# Designing a minibinder for an XRE family regulator

The target is an XRE family transcriptional regulator from Brevundimonas.

Target sequence: MNVAFSEPHRELVRRLVEARIAAGLSQRQLAERLGVDHSWIGKFESERVRLNVIQFLKLADALNIDAGRLLVGLGELSKIPMVATRVGEPKSAE

Starting binder, 63 residues: MSEEERKRRIAEAMTKVAKEIEEARGKSTKDLIKIAEDFEKEFEDDDEAYDELFELFIRVLSQ

Structure prediction before any mutation:
Amino acid sequence: MNVAFSEPHRELVRRLVEARIAAGLSQRQLAERLGVDHSWIGKFESERVRLNVIQFLKLADALNIDAGRLLVGLGELSKIPMVATRVGEPKSAE
Amino acid sequence: MSEEERKRRIAEAMTKVAKEIEEARGKSTKDLIKIAEDFEKEFEDDDEAYDELFELFIRVLSQ
């Protein structure tokens, strides 16, 4: 089952991909800056894995972009969780 | 620790962290990373608190 991604998360991923391309970096080059496997970059950009806040901040640092600029306008979308809330069946619903 | 006390500790930490994020705004992304890493250490294995942290970063930094 694929993990459901919120609209703020999807938009943030789009912005990060655009920033990487604008910086002239390949996925491999970005992975090298972060010290991560380049396959992780591919999965994050194709929305196969969730981005947590530390990963986001490290991406912004590696791309040399202000984190606040990447988050502009997402505050209106922050009423929607960045991560789907349906991991694990709720027991109290029975 | 009770669930109510856990939620209270998280709320207090969120208030502190919001001020730290605001003070670090525009200065250094590494300072923001440190703030997030310190929070992770304090609330280890608390996925709900960690998701709330990301929403806080969005709210404070996107203003």
């Amino acid at each position: 089952m694929n993990v459901a991604f919120s609209e703020p998360h999807r938009e943030l991923v789009r912005r990060l991909v655009e920033a990487r391309i604008a910086a002239g970096l390949s996925q491999r080059q970005l992975a090298e800056r972060l010290g991560v496997d380049h396959s992780w970059i591919g999965k994050f950009e194709s929305e196969r894995v969730r981005l947590n806040v530390i990963q986001f901040l490290k991406l912004a640092d590696a791309l040399n972009i202000d984190a606040g600029r990447l988050l502009v306008g997402l505050g209106e979308l922050s009423k929607i969780p960045m991560v789907a809330t349906r991991v694990g069946e709720p027991k109290s619903a029975e | 620790m009770s669930e109510e006390e856990r939620k209270r500790r998280i709320a207090e930490a969120m208030t502190k962290v919001a001020k730290e994020i605001e003070e670090a705004r525009g200065k250094s992304t590494k300072d923001l990373i440190k703030i997030a890493e310190d929070f992770e250490k304090e609330f280890e294995d608390d996925d709900e608190a960690y998701d709330e942290l990301f929403e806080l970063f969005i709210r404070v930094l996107s203003q």

All structures and binding effects described here come from computation, not experiment.

1. In binder helix 3, F54 rests against target L12, N52, V53, F56 and M82, while L61 and S62 touch target L71. Is F54A/L61E/S62L predicted to outperform the starting design? No, it underperforms badly. The binder cannot be placed reliably, perhaps because losing a large ring and charging a nonpolar contact removes too much hydrophobic surface.

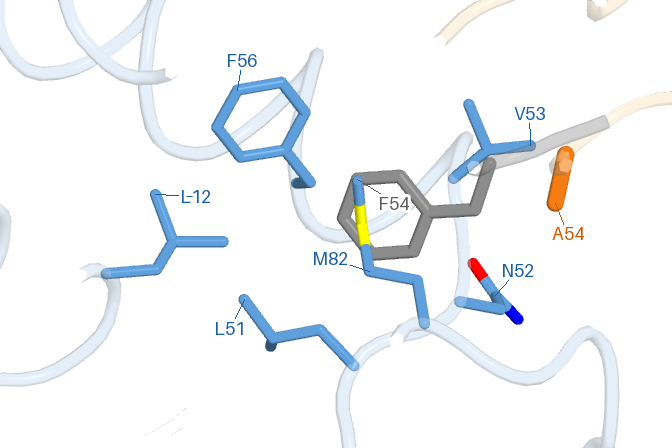
F54A beside target L12, V53, F56 and M82, with the old side chain gray, the new one orange and target residues blue. These views use one predicted model apiece and draw its polar contacts as dashes; the description keeps to bonds found in a majority of the models.

2. Binder E37, in helix 2, forms a salt bridge with target K58. In helix 3, Y50 covers target N52, V53 and I54, and S62 hydrogen bonds to the target's G75 backbone. Is predicted binding better with E37K/Y50N/S62E? No, about the same. K37 puts like charges together and N50 loses steady contact, but E62 bonds to the target backbone from G73 to G75. Either the losses are minor or the new bonds offset them.

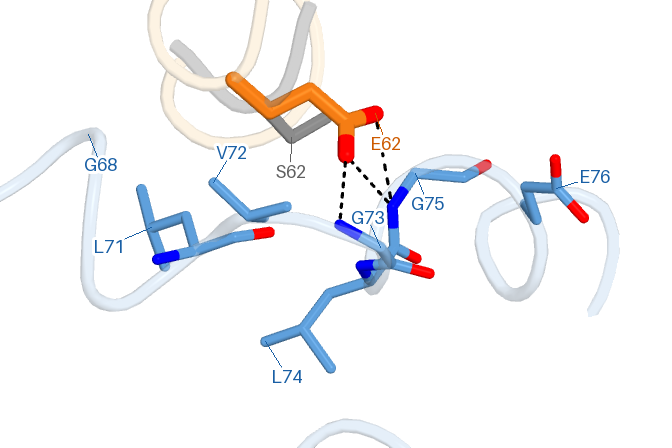
S62E beside target L71, G73, L74 and G75.

3. Binder D51 and E55, in helix 3, only graze the target around M82, and S62 contacts its L71 and G75. What is the expected effect of D51E/E55K/S62T? Essentially none. E51 and K55 remain peripheral, and T62 keeps the L71 contact without the hydrogen bond, suggesting that bond is dispensable.

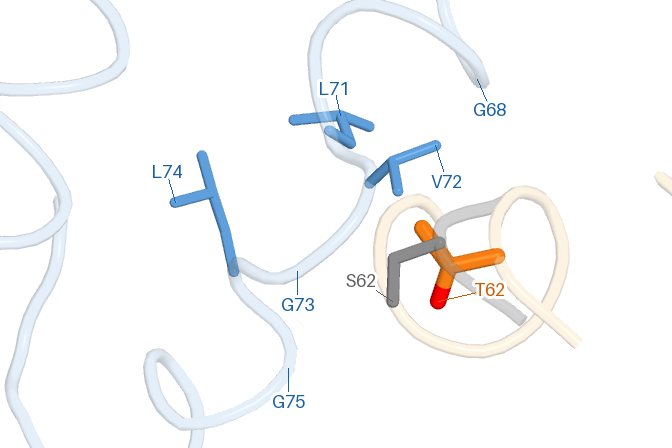
S62T beside target L71 and G75.

4. Binder E40, in helix 2, touches target I54, Y50 covers target N52 through I54, and I58, in helix 3, meets target L71, L74 and M82. How does E40M/Y50S/I58V alter the modelled interaction? It enhances it. M40 gives I54 a nonpolar neighbor, S50 makes only light contact, and V58 meets L71 and L77. Binder F54 and E55 also reach target L77, so the smaller side chains may let that loop settle closer, though no mutation can be credited alone. This becomes the best design so far, and all three mutations carry forward.

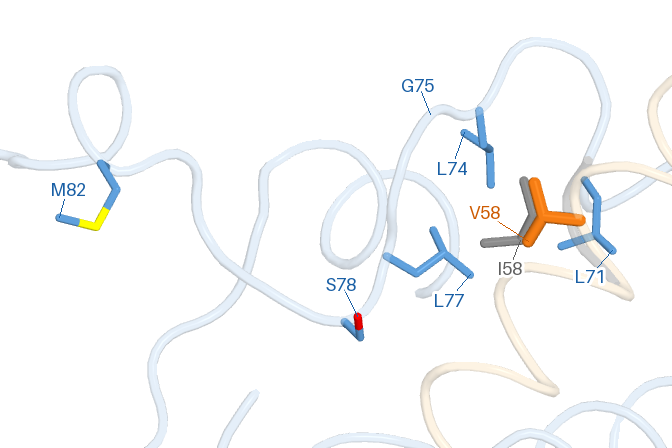
I58V beside target L71, L74, L77 and M82.

5. Binder K30, in helix 2, pairs with target D61. In helix 3, D51 now pairs with target R50, and L53 touches target V53. Is K30R/D51F/L53R predicted to beat the best design so far? No, it falls far short. No dependable pose emerges. Removing a salt bridge and putting a charge against valine are both plausible causes.

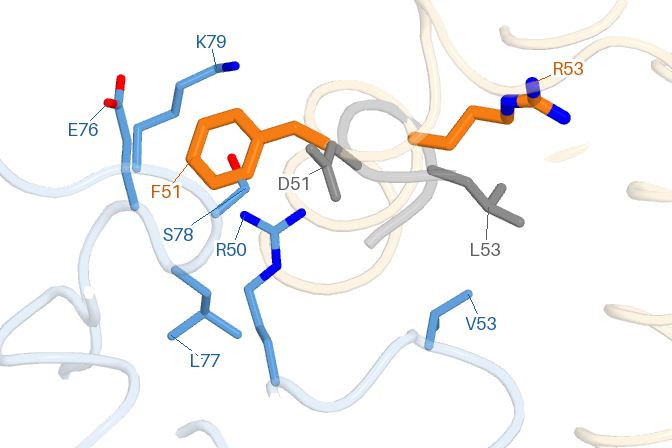
D51F and L53R near target R50, V53 and S78, with the variant overlaid on the earlier pose.

6. Binder K30 and E37 pair with target D61 and K58, while F54 nestles among target L12, L51, N52, V53, F56 and L77. Is predicted binding better with K30R/E37T/F54W? No, it is comparable. R30 keeps its salt bridge, and T37 touches target I54. W54 retains most of the pocket contacts and hydrogen bonds to the L51 backbone, so the site appears to accept another large aromatic ring.

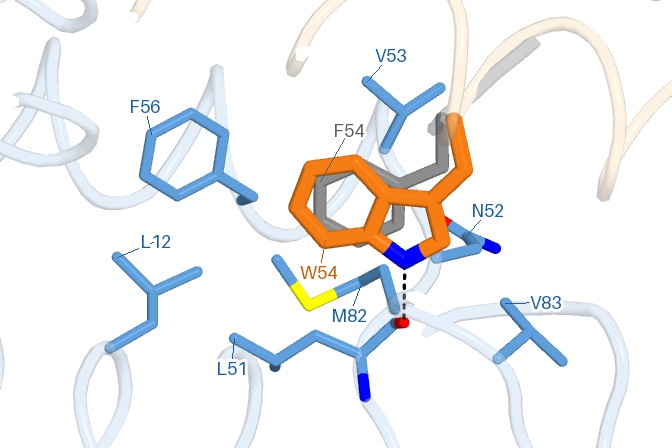
F54W among target L12, L51, V53 and F56, with the old binder overlaid on the new pose.

7. Binder E37 contacts target I54 and K58, L53 touches target V53, and F54 fills the pocket beside target F56. What should E37Q/L53R/F54L do to binding? It is expected to diminish it sharply. The binder's placement becomes uncertain. Since position 37 has tolerated losing its charge, suspicion falls on the arginine and the missing ring.

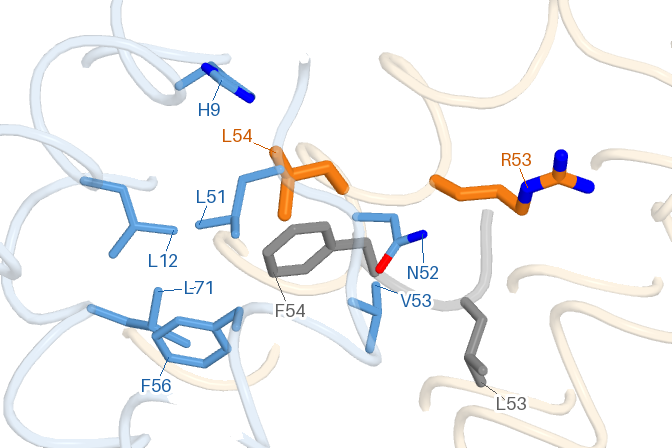
F54L and L53R near target L12, V53 and F56.

8. In binder helix 2, L32 touches target L57 and A36 touches target I54, while D51 in helix 3 pairs with target R50. How does L32R/A36L/D51N alter the modelled interaction? It greatly weakens it. No convincing complex forms. Charge beside L57, crowding at I54 and the lost ion pair could each contribute.

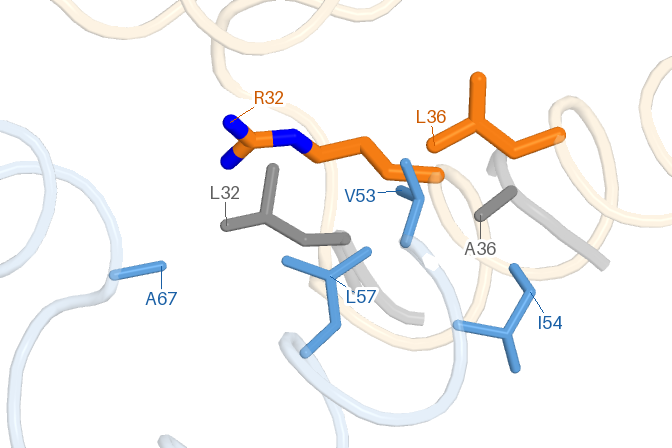
A36L and L32R near target V53, I54 and L57.

9. Binder L32 lies against target L57, E37 against target I54 and K58, and F54 in its pocket. Is L32I/E37M/F54N predicted to outperform the best design so far? No, it does far worse. The pose is unresolved, and a small polar amide in a largely hydrophobic pocket is the likeliest problem.

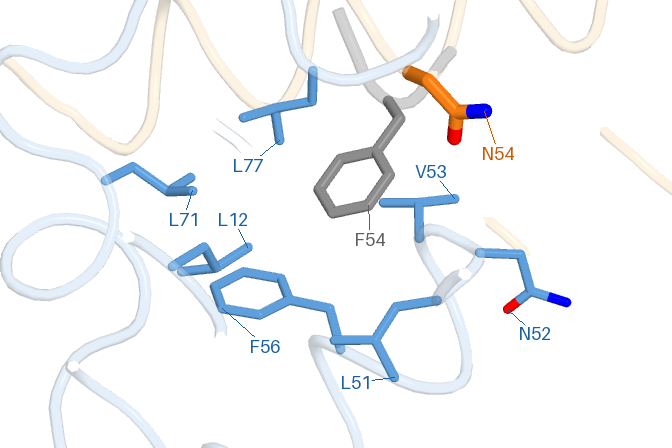
F54N near target L12, V53, F56 and L77, with the variant overlaid on the earlier pose.

10. Binder L32, A36 and D51 contact target L57, I54 and R50, respectively. Is predicted binding better with L32Y/A36F/D51N? No, much worse. Y32 still touches L57 and F36 reaches target V53, I54 and L57, but the R50 salt bridge goes, and binder F54 loses target L51 and L77. The added bulk may disturb how helix 3 sits.

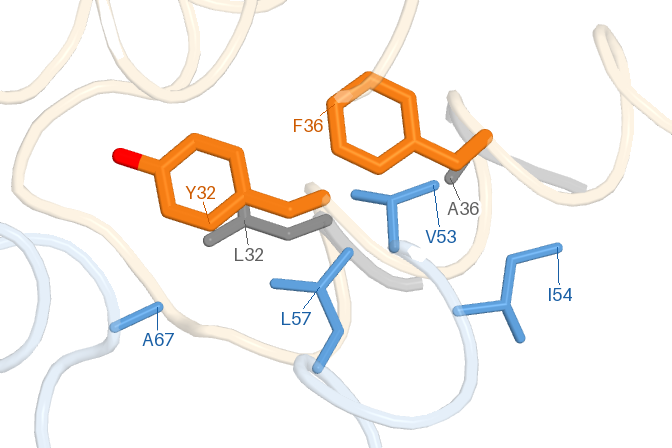
A36F and L32Y beside target V53, I54 and L57.

11. In binder helix 2, T29 touches target D61 and I33 rests on target L57 and K58. Binder S62 touches target L71. What is the expected effect of T29L/I33D/S62Y? A large loss of binding. The binder finds no reliable position, possibly because aspartate is costly to bury against L57.

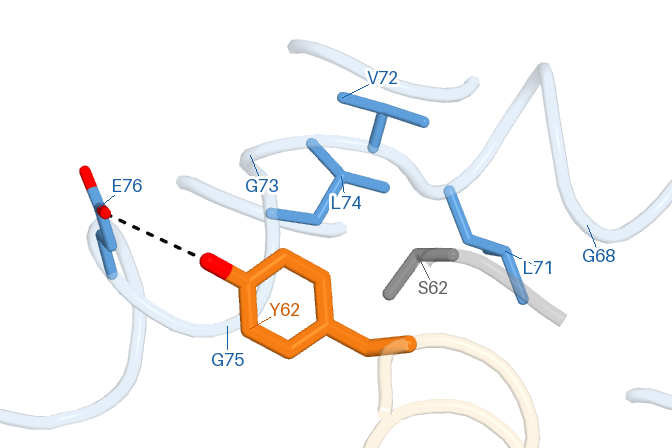
S62Y near target L71 and the G73 to E76 loop.

12. Binder E37 pairs with target K58, L61 meets target G68 and L71, and S62 also touches L71. How does E37Y/L61R/S62H alter the modelled interaction? It diminishes it greatly. Y37 hydrogen bonds to K58 and R61 still reaches L71, but H62 only brushes nearby target glycines. The patch around L71 may be a poor home for arginine's charge.

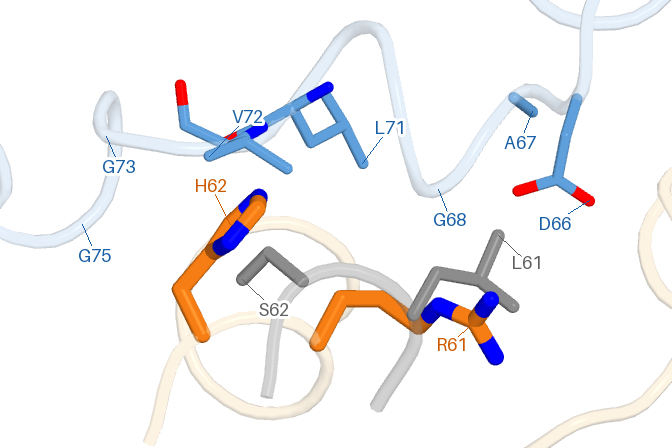
S62H and L61R near target G68, L71 and G75.

13. Binder F54 occupies its pocket, E55 hydrogen bonds to the target loop at L77 and S78, and L61 covers target G68 and L71. Is F54T/E55R/L61Q predicted to beat the best design so far? No, it trails by a wide margin. T54 bonds to the target's V53 backbone but loses most pocket contacts, R55 merely touches S78, and Q61 hardly reaches L71. One new hydrogen bond apparently cannot replace so much packing.

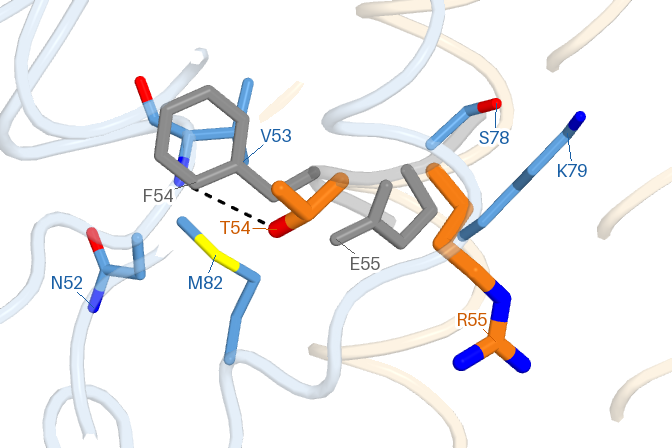
F54T and E55R near target V53, S78 and M82, with the old binder overlaid on the new pose.

14. Binder E37 and M40 both touch target I54, with E37 also pairing with target K58, and F54 sits in its pocket. Is predicted binding better with E37D/M40F/F54L? No, far worse. D37 loses the salt bridge and F40 meets target V53 and I54, while L54 keeps only V53. Leucine is hydrophobic, but seems too small to replace the ring.

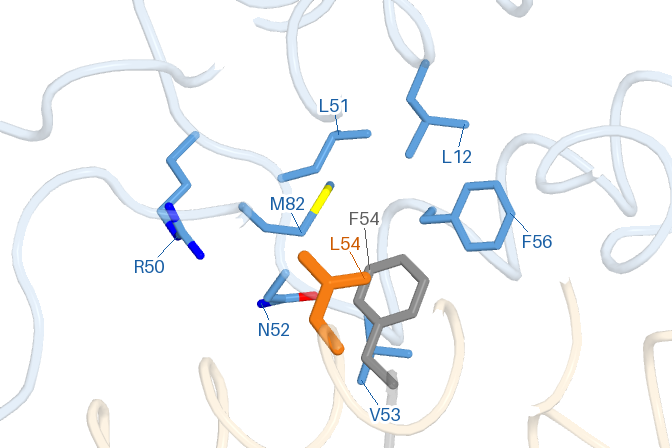
F54L near target L12, V53 and F56.

15. Binder E20 in helix 1, I35 in helix 2 and E44 in the following loop have no lasting contact with the target. What is the expected effect of E20K/I35V/E44P? It enhances binding. The new residues stay off the target too, so contacts do not explain the gain. A stiffer loop or altered overall charge might. This is now the best design so far, and all three mutations carry forward.

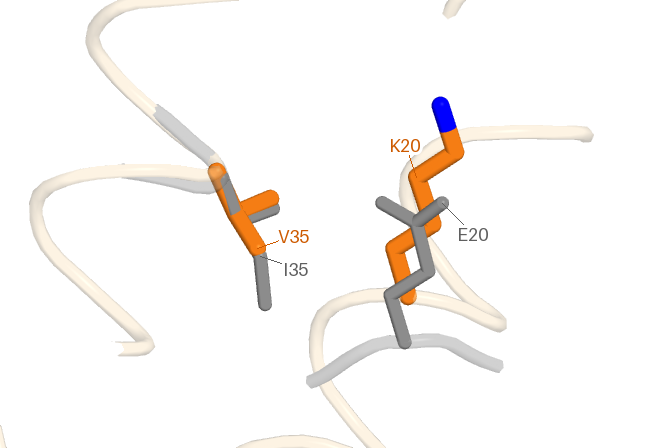
E20K and I35V, with no target residue close enough to be drawn.

16. Binder E37 pairs with target K58, L53 touches target V53, and E55 bonds to target L77 and S78. How does E37D/L53Y/E55D alter the modelled interaction? It weakens it greatly. Y53 still meets V53, but D55 switches to target P81 and M82, and the salt bridges to target K58 and D61 both disappear. The shorter acids and larger ring may together unseat helix 2.

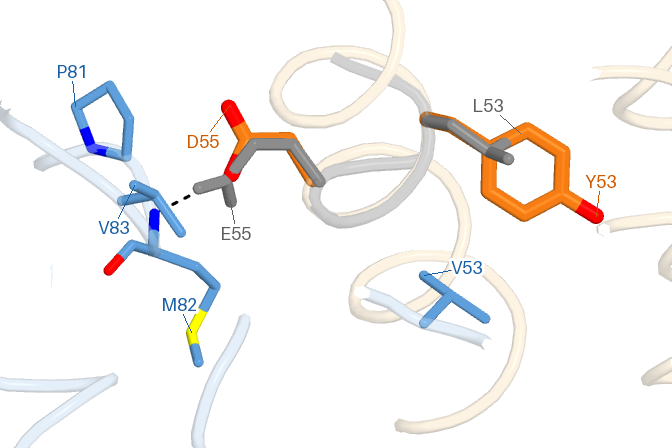
E55D and L53Y near target V53, P81 and M82, with the old binder overlaid on the new pose.

17. Binder T29 touches target D61, A36 touches target I54, and E55 holds the target's L77 loop. Is T29R/A36L/E55Q predicted to outperform the best design so far? No, it underperforms heavily. R29 takes over the D61 salt bridge from binder K30, L36 reaches target V53, and Q55 only skims the loop. The pose shifts, and binder L32 and I33 leave target L57, consistent with leucine wedging the helix away.

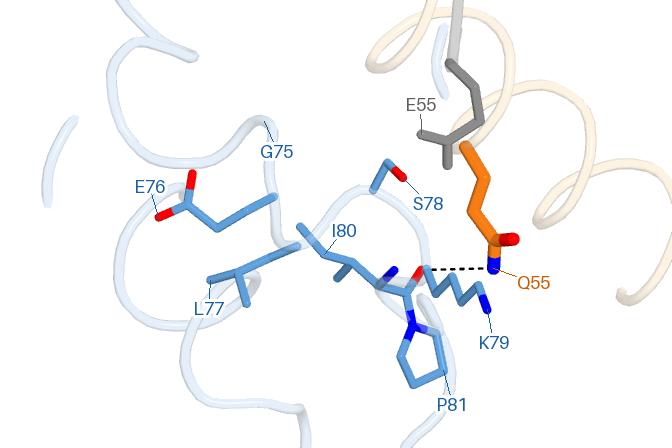
E55Q near target L77, S78, I80 and P81.

18. Binder A36 touches target I54, D51 pairs with target R50, and F57, in helix 3, lies across target V53 and L57. Is predicted binding better with A36S/D51H/F57Y? No, worse. Y57 keeps both contacts, but S36 makes only faint contact and H51 loses the salt bridge. That loss, or added hydroxyls beside a nonpolar surface, may be responsible.

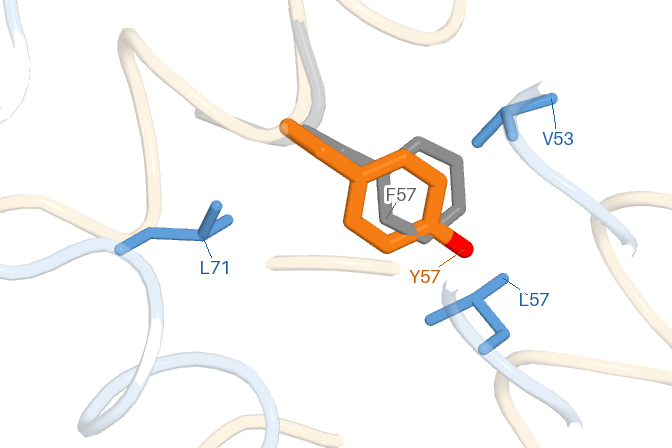
F57Y beside target V53, L57 and L71.

19. Binder E37 pairs with target K58, F54 fills its pocket, and F57 spans target V53 and L57. What is the expected effect of E37D/F54L/F57L? Binding drops steeply. D37 loses its salt bridge, L54 retains only target V53 and F56, and L57 keeps only the target's L57. Two leucines probably leave this surface underfilled.

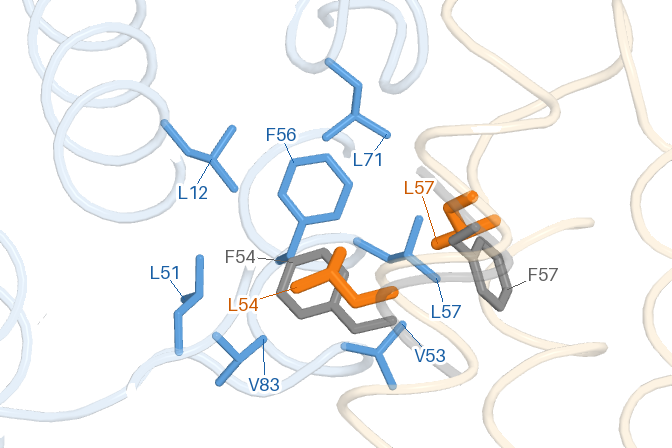
F54L and F57L near target V53, F56 and L57.

The best design overall is variant 15, which carries E20K/I35V/E40M/E44P/Y50S/I58V. It has a confidently modelled interface and is predicted to bind better than the start.

Final sequence: MSEEERKRRIAEAMTKVAKKIEEARGKSTKDLIKVAEDFMKEFPDDDEASDELFELFVRVLSQ

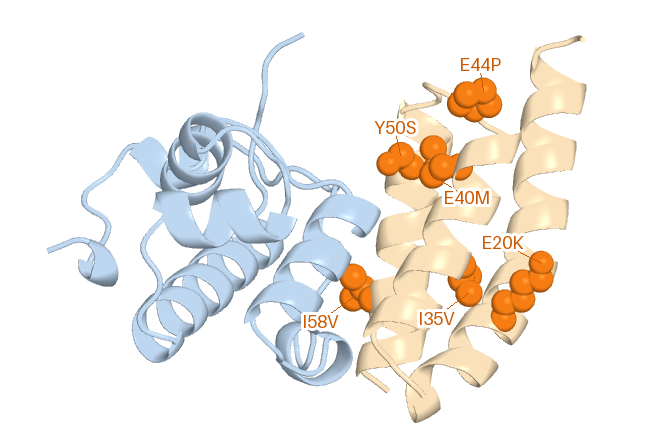
The final complex, with the target pale blue, the binder pale orange and side chains that differ from the start as orange spheres.

What does this target want from a binder? Because mutations came in threes, each preference is an inference. The predictions most consistently favor a large aromatic at binder position 54, against target L51, V53 and F56: phenylalanine and tryptophan both serve, while every variant with something smaller fares far worse. They also favor nonpolar side chains around it, with binder L32, I33, A36, M40, L53 and F57 covering target V53, I54 and L57, and binder V58 and L61 covering target L71.

At the edges, the predictions favor a basic residue at binder position 30 for target D61 and an acid at 51 near target R50. Binder E55 suits the target's L77 loop, although variant 6 loses contacts there without a net cost. Binder positions 37, 50 and 62 accept some substitutions, and changes away from the interface can help. The patterns to avoid are shrinking position 54, enlarging position 36, and putting charge at 32, 33, 53 or 61.